# Mutating a nanobody against a YbjN domain-containing protein

The target is a YbjN domain-containing protein from *Actinomyces graevenitzii*.

Target sequence: MSAQPQVNQERVKTWLENAGLEYTVDSAGIISVNFAVCTVVIGLQHDNFIWVRAVWKANLTCTDAALLQTYVNELNAKRFMPQLGIYGRNTDTPVLRAAVAGIIMEGMSDAQLDEFMDLAIAATEGALRELSTEHPELMGESE

Starting nanobody, numbered sequentially along the chain: EVQLVESGGGVVQPGGSLRLSCVASRITRSLRIMAWYRQTPGNQRDWLATIYFSNYTNYADSVKGRFTVSRDNAKNTVYLQMNSLRPEDTALYYCRDESTGYWGQGTLVTVSS

The predicted pose of the binder on its target:
């Protein structure tokens, strides 16, 4: 008896290619996909988790981050996913991330990976789209 | 590269409905993430709705409940069903391939009596 196929970087790359999404891979093996309002970053944490994090392209100051924290807390309390977080709050360049993770310890079928990737991107990018419409002043240069 | 052509715009009375289409031609790449935007003169384009690979969709608050985005992958077409139209929905409507950033040319919707 075998578990589902292992989820590894090559399967994620293949999924992205089949989806028609251009991506880059850094020296640490982290995958990045560029969208209008965010960069989606995908990584594997050992053989246990796959994580998808959308990094919002908003230009945040520490003051912006502080004002957004209450809103982030309210959304996290109301929604099952994605998880929103403000990173680097006490630095010159705080960022807001939306994140979804999946358990891959027992692998994933092709159908499971397809559904996870679709959901993770929709949830993370979608949440940041909503934020972008609510805070256009933070997005800097428009399209 | 991919070509996007919107159609279905026209003149409609308040409370009416229109269905816009966005047909992708020229190929080859699957159109996995597609969005609708609109623009009034002198303003930036406003995002309205995004449809992702499967059934996942997202909508701007201003159109949620009135507009529905859908797709027909066999025809490489994305639709925007617009119901309960209001004069402020008058705009040039665009589709966009979010994977590549390419825009269609737009289709005009006018809501007036």
């Amino acid at each position: 008896m075998s578990a589902q196929p292992q989820v590894n970087q090559e399967r994620v790359k293949t999924w992205l290619e089949n989806a028609g999404l251009e991506y880059t891979v850094d020296s640490a093996g982290i995958i990045s996909v560029n969208f209008a309002v965010c960069t989606v970053v995908i990584g594997l944490q050992h053989d246990n988790f796959i994580w998808v994090r959308a990094v919002w392209k908003a230009n945040l100051t520490c003051t912006d981050a502080a004002l957004l924290q209450t809103y982030v807390n309210e959304l996290n309390a109301k929604r099952f996913m994605p998880q929103l977080g403000i990173y680097g709050r006490n630095t010159d360049t705080p960022v807001l991330r939306a994140a979804v993770a999946g358990i891959i310890m027992e692998g994933m079928s092709d159908a499971q990976l397809d559904e996870f990737m679709d959901l993770a991107i929709a949830a993370t990018e979608g949440a940041l789209r909503e934020l972008s419409t609510e805070h256009p002043e933070l997005m800097g240069e428009s399209e | 590269e991919v070509q996007l052509v919107e159609s279905g715009g026209g003149v409609v009375q308040p409370g009416g409905s229109l269905r816009l289409s966005c047909v992708a031609s020229r190929i080859t790449r699957s159109l996995r993430i597609m969005a609708w935007y609109r623009q009034t003169p002198g303003n930036q384009r406003d995002w309205l709705a995004t449809i992702y690979f499967s059934n996942y969709t997202n909508y701007a608050d201003s159109v949620k409940g009135r507009f529905t985005v859908s797709r027909d992958n066999a025809k490489n077409t994305v639709y925007l069903q617009m119901n309960s139209l209001r004069p402020e929905d008058t705009a040039l409507y665009y589709c966009r391939d979010e994977s590549t950033g390419y825009w269609g040319q737009g289709t005009l919707v006018t809501v007036s009596s």

All structures and binding effects here are computed rather than measured, and may be mistaken.

## Asn58→Thr

The first mutant carries Asn58→Thr in the binder's CDR2, and predicted affinity falls relative to its parent, the starting design. Asn58 only grazes target Ala122 and Gly126, yet with threonine the nanobody cannot be placed reliably. Such faint contacts do not explain the loss.

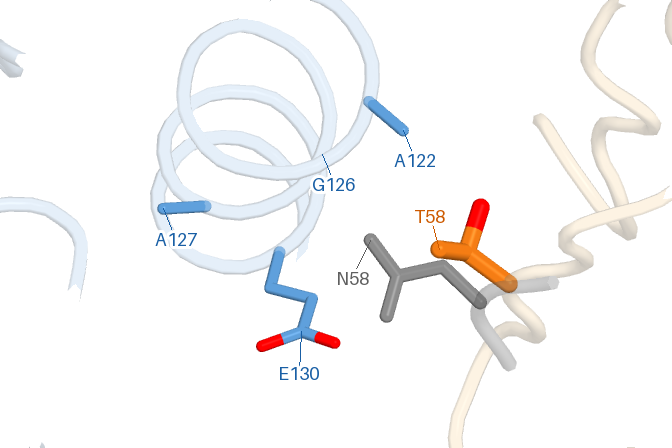
Asn58→Thr, with the old side chain in gray, the new one in orange, and target Ala122, Gly126, Ala127 and Glu130 in blue. Each close-up shows one of several predicted models, with close polar atoms joined by dashes; the description keeps to bonds found in a majority of the models.

## Ile33→Thr and Tyr56→Phe

With Ile33→Thr in CDR1 and Tyr56→Phe in CDR2, the modelled interface deteriorates and the pose becomes uncertain. In the parent, Ile33 rests on target Leu21 and Phe35, while Tyr56 lies along a helix and hydrogen-bonds to target Glu115. Threonine offers less nonpolar surface and phenylalanine lacks the hydroxyl, so either could be responsible.

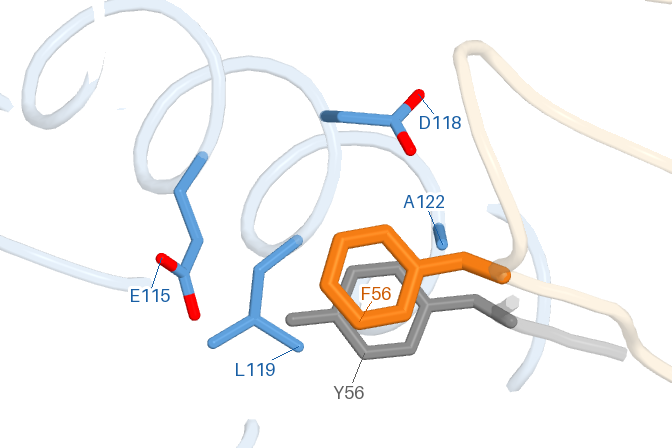
Tyr56→Phe beside target Glu115, Asp118, Leu119 and Ala122.

## Arg32→Met, Phe53→Asp and Glu98→Gly

Combining Arg32→Met, Phe53→Asp and Glu98→Gly, one in each CDR, makes predicted affinity fall sharply, leaving no dependable pose. The parent's Arg32 hydrogen-bonds to the backbone of target Asn18, Phe53 packs against target Trp15, Ala19 and Asp118, and Glu98 forms a salt bridge with target Arg129. Aspartate probably suits a partly nonpolar, partly acidic site poorly, but its effect is not isolated.

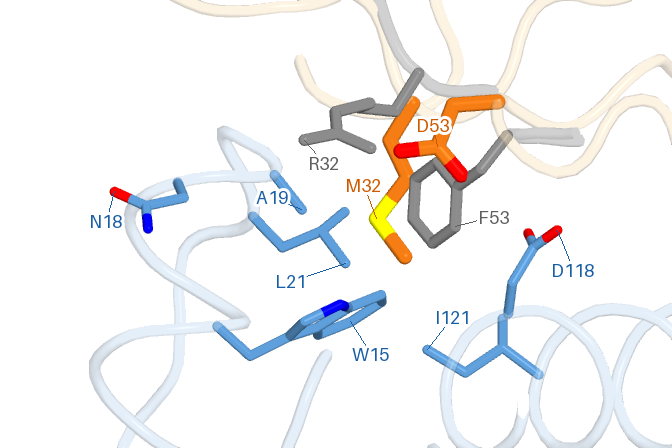
Phe53→Asp and Arg32→Met laid onto the parent's pose, with target Trp15, Asn18, Ala19 and Asp118.

## Thr50→Tyr

The CDR2 mutation Thr50→Tyr causes the modelled interface to deteriorate severely. Thr50 just reaches target Arg129, and the mutant has no clear binding position. There may be too little room here for an aromatic ring.

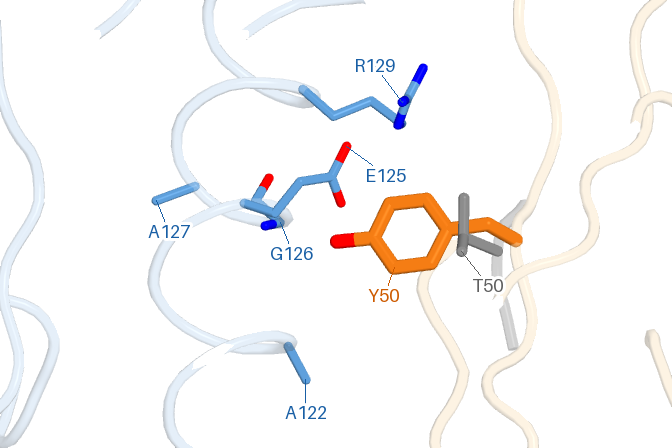
Thr50→Tyr near target Glu125, Gly126 and Arg129.

## Arg96→Tyr and Glu98→Tyr

When CDR3 receives Arg96→Tyr and Glu98→Tyr, predicted affinity falls steeply and the pose is unresolved. Both original residues lie near target Arg129, Arg96 as a like charge and Glu98 as a salt-bridge partner. Losing the bridge or adding two bulky rings may outweigh any relief from repulsion.

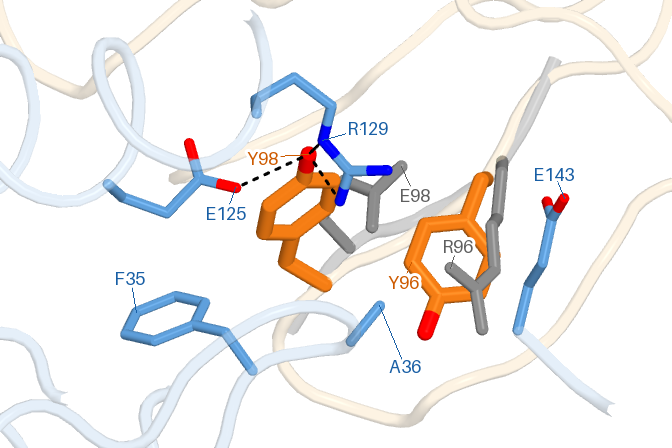
Arg96→Tyr and Glu98→Tyr with target Phe35, Glu125 and Arg129.

## Arg29→Ser, Ser99→Gly and Thr100→Lys

This mutant joins Arg29→Ser in CDR1 with Ser99→Gly and Thr100→Lys in CDR3, and the modelled interface improves. Position 29 gives up its packing and hydrogen bond with target Gly20. Lys100, however, packs against target Gly20 and Glu22, where threonine had no lasting contact, and Gly99 skims the same loop. Elsewhere, binder Asn58 gains a hydrogen bond to the backbone of target Gly126, while binder Glu98 comes near the like-charged target Glu125.

A long, positive side chain plausibly suits the acidic Glu22, although no single mutation can be credited. All three are carried into the new parent.

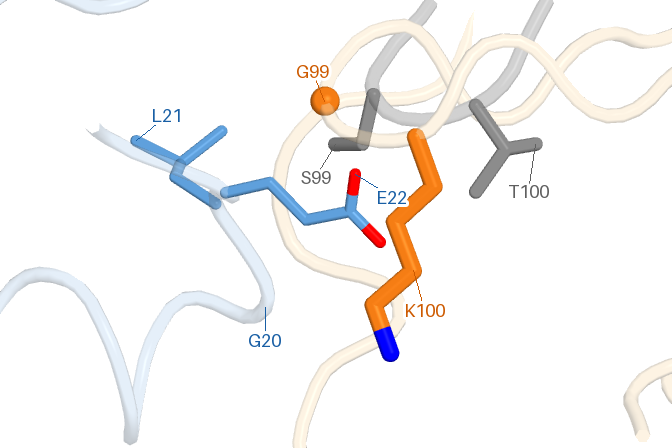
Ser99→Gly and Thr100→Lys beside target Gly20, Leu21 and Glu22.

## Arg32→Met and Arg96→Met

With Arg32→Met in CDR1 and Arg96→Met in CDR3, predicted affinity falls far below the new parent's, and no reliable complex emerges. Methionine cannot reproduce arginine's hydrogen bond to the backbone of target Asn18. Removing the charge near target Arg129 again fails to compensate, and might itself do harm.

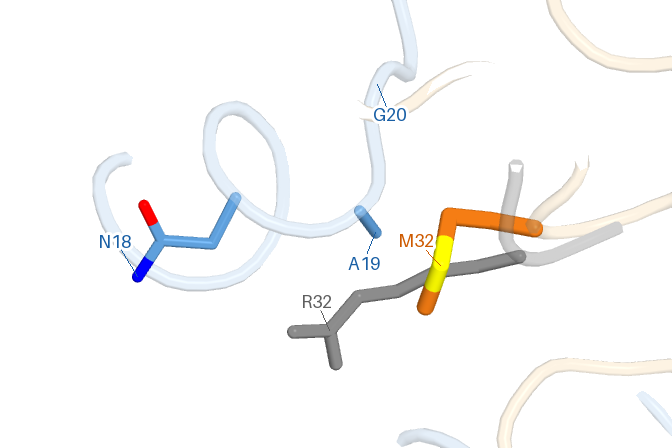
Arg32→Met next to target Asn18, Ala19 and Gly20.

## Arg32→Asp and Tyr52→Phe

Pairing Arg32→Asp in CDR1 with Tyr52→Phe in CDR2 makes the modelled interface deteriorate greatly. The parent's Tyr52 sits against target Ile121 and Ala122 and hydrogen-bonds to target Glu125. The mutant, whose pose is uncertain, lacks both that hydroxyl and the arginine that reaches target Asn18. Either loss could matter.

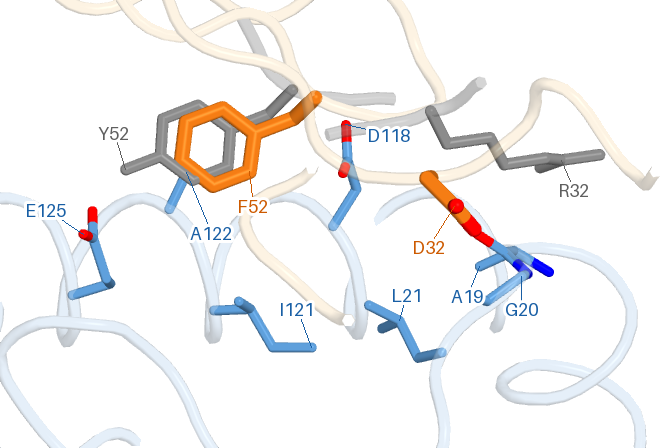
Arg32→Asp and Tyr52→Phe with target Ala19, Gly20, Ile121, Ala122 and Glu125.

## Ser30→Pro, Ile33→Tyr and Tyr52→Phe

Here Tyr52→Phe accompanies Ser30→Pro and Ile33→Tyr in CDR1, and predicted affinity falls. Pro30 loses serine's hydrogen bond to the backbone of target Gly20, and Phe52 keeps its packing but loses the bond to target Glu125. Tyr33 retains contact with target Leu21 and Phe35, reaches Ile121 and hydrogen-bonds to Asp118. Its added contacts apparently do not cover the combined cost.

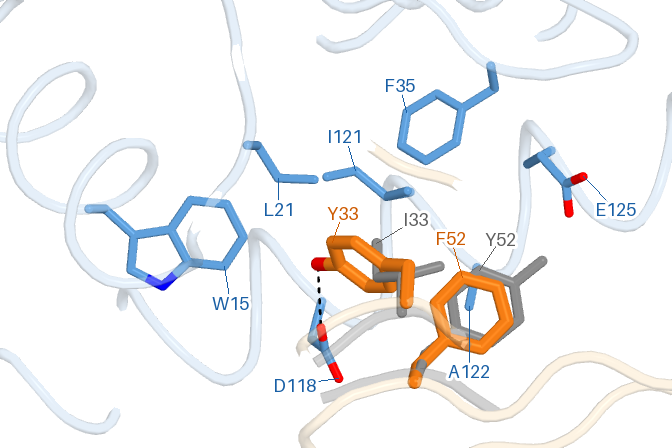
Ile33→Tyr and Tyr52→Phe among target Leu21, Phe35, Asp118, Ile121 and Glu125.

## Tyr52→Trp and Lys100→Thr

Under Tyr52→Trp in CDR2 and the CDR3 reversion Lys100→Thr, the modelled interface deteriorates badly, with no trustworthy pose. Tryptophan is larger than tyrosine and lacks its hydroxyl for target Glu125. Threonine is probably too short to replace lysine against target Gly20 and Glu22. The two effects cannot be separated here.

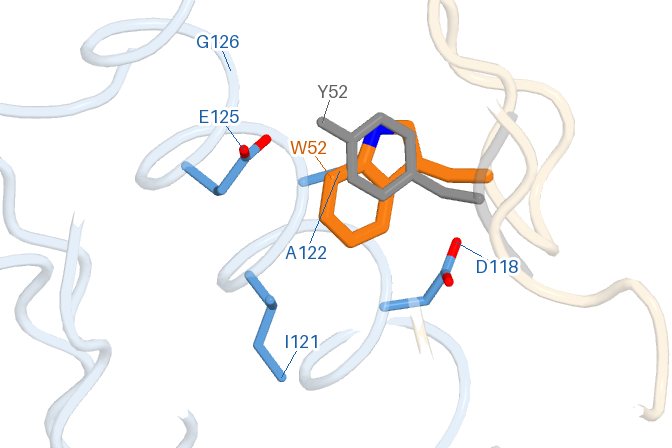
Tyr52→Trp facing target Ile121, Ala122 and Glu125.

## Ser54→Tyr, Gly99→Ser and Lys100→Thr

Adding Ser54→Tyr in CDR2 to the reversions Gly99→Ser and Lys100→Thr makes predicted affinity fall sharply. The parent's Ser54 hydrogen-bonds to target Asp118 through both backbone and side chain. A large ring might disturb this arrangement, but the mutant also lacks the lysine that reaches target Glu22, and its pose is too uncertain to tell.

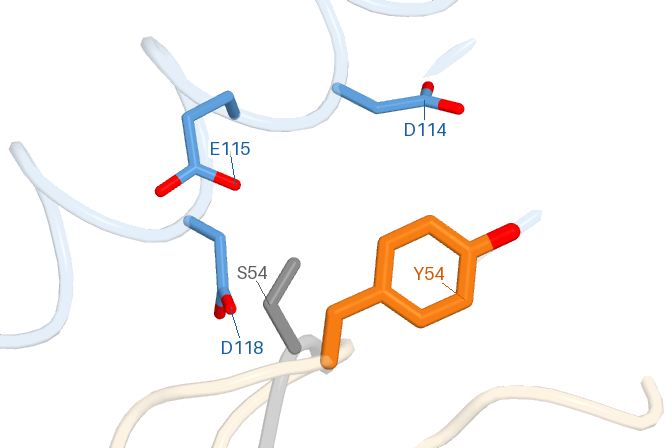
Ser54→Tyr near target Asp114, Glu115 and Asp118.

## Asn55→Gly

With Asn55→Gly alone in CDR2, the modelled interface deteriorates. Asn55 only brushes target Asp118, but with glycine, nearby binder Phe53 loses its packing and backbone hydrogen bond to that residue. Binder Arg32 gains a salt bridge with target Asp114, and binder Asn58 shifts its hydrogen bond from target Gly126 to Ala122. These indirect changes suggest that Asn55 helps hold CDR2 in shape.

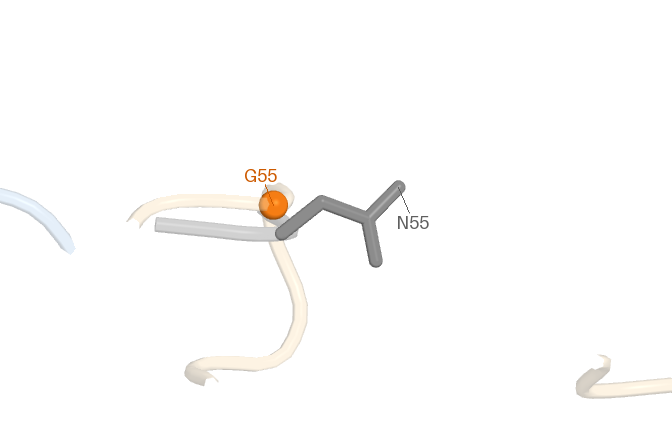
Asn55→Gly, with no target residue close enough to be drawn.

## Arg96→Leu and Glu98→Asp

The CDR3 pair Arg96→Leu and Glu98→Asp brings a large fall in predicted affinity and an undetermined pose. In the parent, Glu98 touches target Phe35 and pairs with target Arg129. Aspartate keeps the charge but is one carbon shorter, so reach may matter. Alternatively, Arg96 may have a structural role that its target contacts do not reveal.

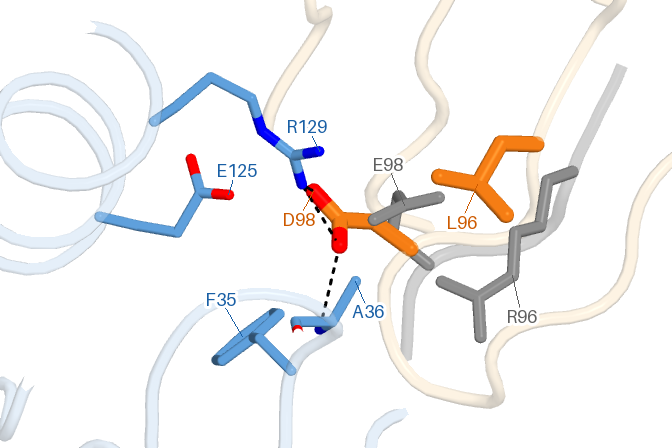
Arg96→Leu and Glu98→Asp with target Phe35, Ala36, Glu125 and Arg129.

## Leu31→Ile and Ser54→Leu

With Leu31→Ile in CDR1 and Ser54→Leu in CDR2, predicted affinity rises. Leu54 gives up serine's side-chain hydrogen bond to target Asp118 but keeps the backbone one, and packs against target Asp114 and Asp118. Ile31 lightly meets target Asn18, Ala19 and Gly20. Binder Ser29 gains a hydrogen bond to the backbone of target Asn18, while binder Lys100 loses its packing against target Gly20.

The hydroxyl at position 54 thus seems dispensable, though the gain could come from either mutation. Both pass into the new parent.

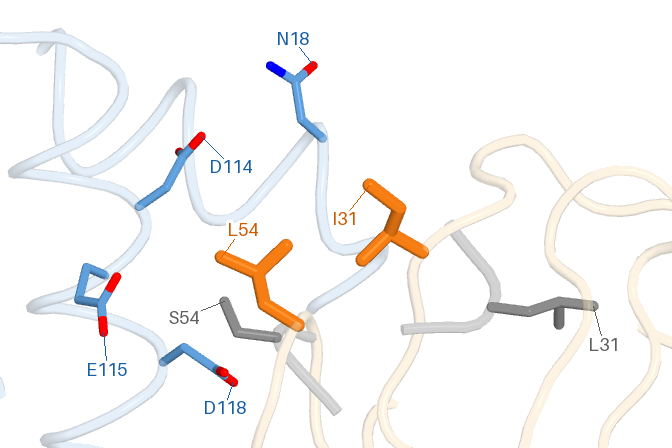
Leu31→Ile and Ser54→Leu with target Asn18, Asp114, Glu115 and Asp118.

## Tyr52→Trp

Tested by itself, Tyr52→Trp makes the modelled interface deteriorate severely. Trp52 keeps the packing against target Ile121, Ala122 and Glu125 and reaches Phe35, but loses the hydrogen bond to Glu125. In the binder, Ile33 loses contact with target Phe35 and Ser29 and Asn58 lose their hydrogen bonds, although Leu54 now touches target Glu115. The larger ring appears both to sacrifice a polar contact and to displace other parts of the interface.

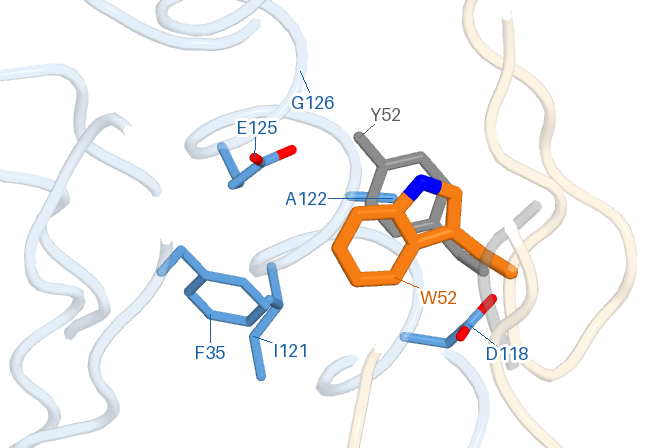
Tyr52→Trp among target Phe35, Ile121, Ala122 and Glu125.

## Phe53→Ile

With Phe53→Ile in CDR2, predicted affinity rises sharply. Isoleucine keeps the packing against target Trp15, Ala19 and Asp118 and the backbone hydrogen bond to Asp118, while dropping the ring's contacts with target Leu21 and Ile121. Binder Arg32 now packs against target Gly20, binder Leu54 reaches target Glu115, and binder Asn58 moves its hydrogen bond from target Gly126 to Ala122. Binder Ser29 loses its bond to target Asn18, and binder Tyr52 its packing against target Glu125.

A compact, branched hydrophobe may let the loops settle more comfortably, even though it touches less of the target. This mutant becomes the parent.

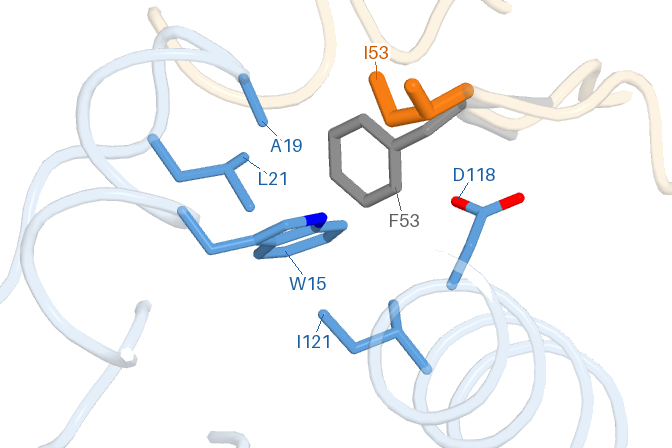
Phe53→Ile with target Trp15, Ala19, Leu21, Asp118 and Ile121.

## Tyr56→Lys and Lys100→Arg

After Tyr56→Lys in CDR2 and Lys100→Arg in CDR3, the modelled interface deteriorates. Lys56 forms salt bridges with target Glu115 and Asp118 in place of tyrosine's packing and hydrogen bond there. Arg100 preserves the parent's salt bridge with target Glu22 and hydrogen-bonds to the backbone of target Gly20, while the bond from binder Asn58 returns to target Gly126. Charge pairs may be worth less than a ring lying along the helix, but neither mutation is tested alone.

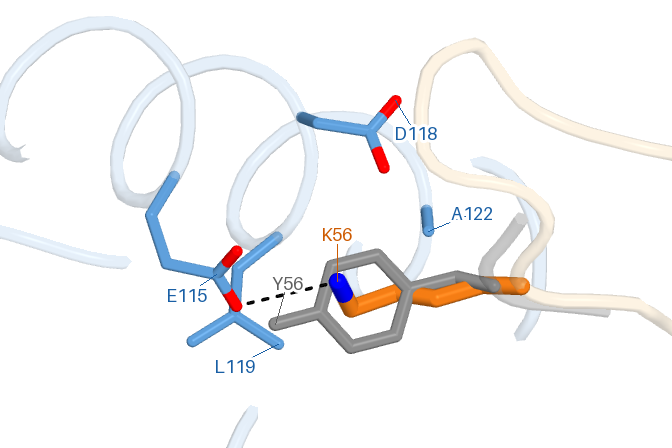
Tyr56→Lys beside target Glu115, Asp118, Leu119 and Ala122.

## Asn58→Tyr and Lys100→Thr

When Asn58→Tyr in CDR2 is combined with Lys100→Thr in CDR3, predicted affinity falls. Tyr58 still hydrogen-bonds to the backbone of target Ala122 and adds packing against target Ala122, Gly126 and Glu130. Thr100, however, loses the salt bridge with target Glu22, and binder Arg32, Leu54 and Tyr56 each lose some packing. The missing charge, a shift caused by the new ring, or both could explain the result.

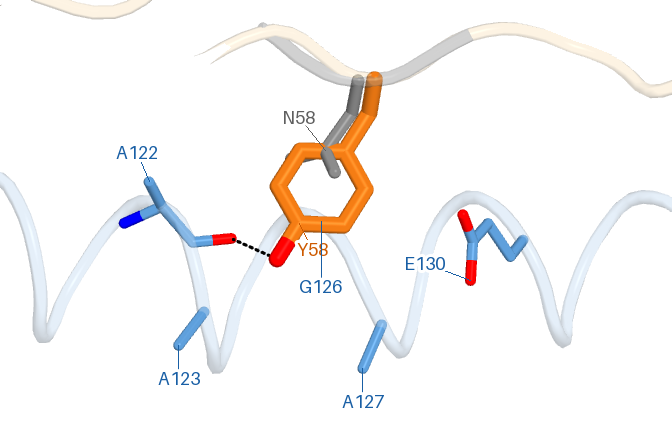
Asn58→Tyr near target Ala122, Gly126 and Glu130.

## The resulting design

The best design carries Arg29→Ser, Leu31→Ile, Phe53→Ile, Ser54→Leu, Ser99→Gly and Thr100→Lys. Its interface is modelled with confidence and is greatly improved over that of the starting nanobody.

Final sequence: EVQLVESGGGVVQPGGSLRLSCVASRITSSIRIMAWYRQTPGNQRDWLATIYILNYTNYADSVKGRFTVSRDNAKNTVYLQMNSLRPEDTALYYCRDEGKGYWGQGTLVTVSS

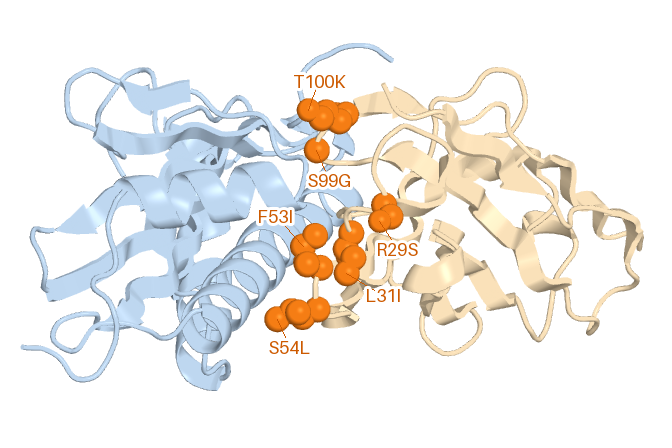
The final complex, with the target in pale blue, the binder in pale orange and the side chains that differ from the start as orange spheres.

## What this target wants from a binder

The predictions favor a CDR2 that packs along the target helix from Asp114 to Glu125. The clearest preferences are binder Tyr52, which hydrogen-bonds to target Glu125, and the compact Ile53 against target Trp15 and Ala19. Binder Leu54 and Tyr56 extend the packing, the backbone at positions 53 and 54 bonds to target Asp118, and Ile33 covers target Leu21 and Phe35.

Around this core, the favored design pairs binder Glu98 with target Arg129, which also meets framework Tyr37 and Trp47, and binder Lys100 with target Glu22. It keeps binder Arg32 and Arg96 too, although the evidence for all four charged residues comes from combined mutations.

In the binder, the predictions argue against tyrosine at position 50, tryptophan at 52, glycine at 55 and threonine at 58. Overall, they favor side chains that fit their site and preserve neighboring contacts over those that simply touch more of the target.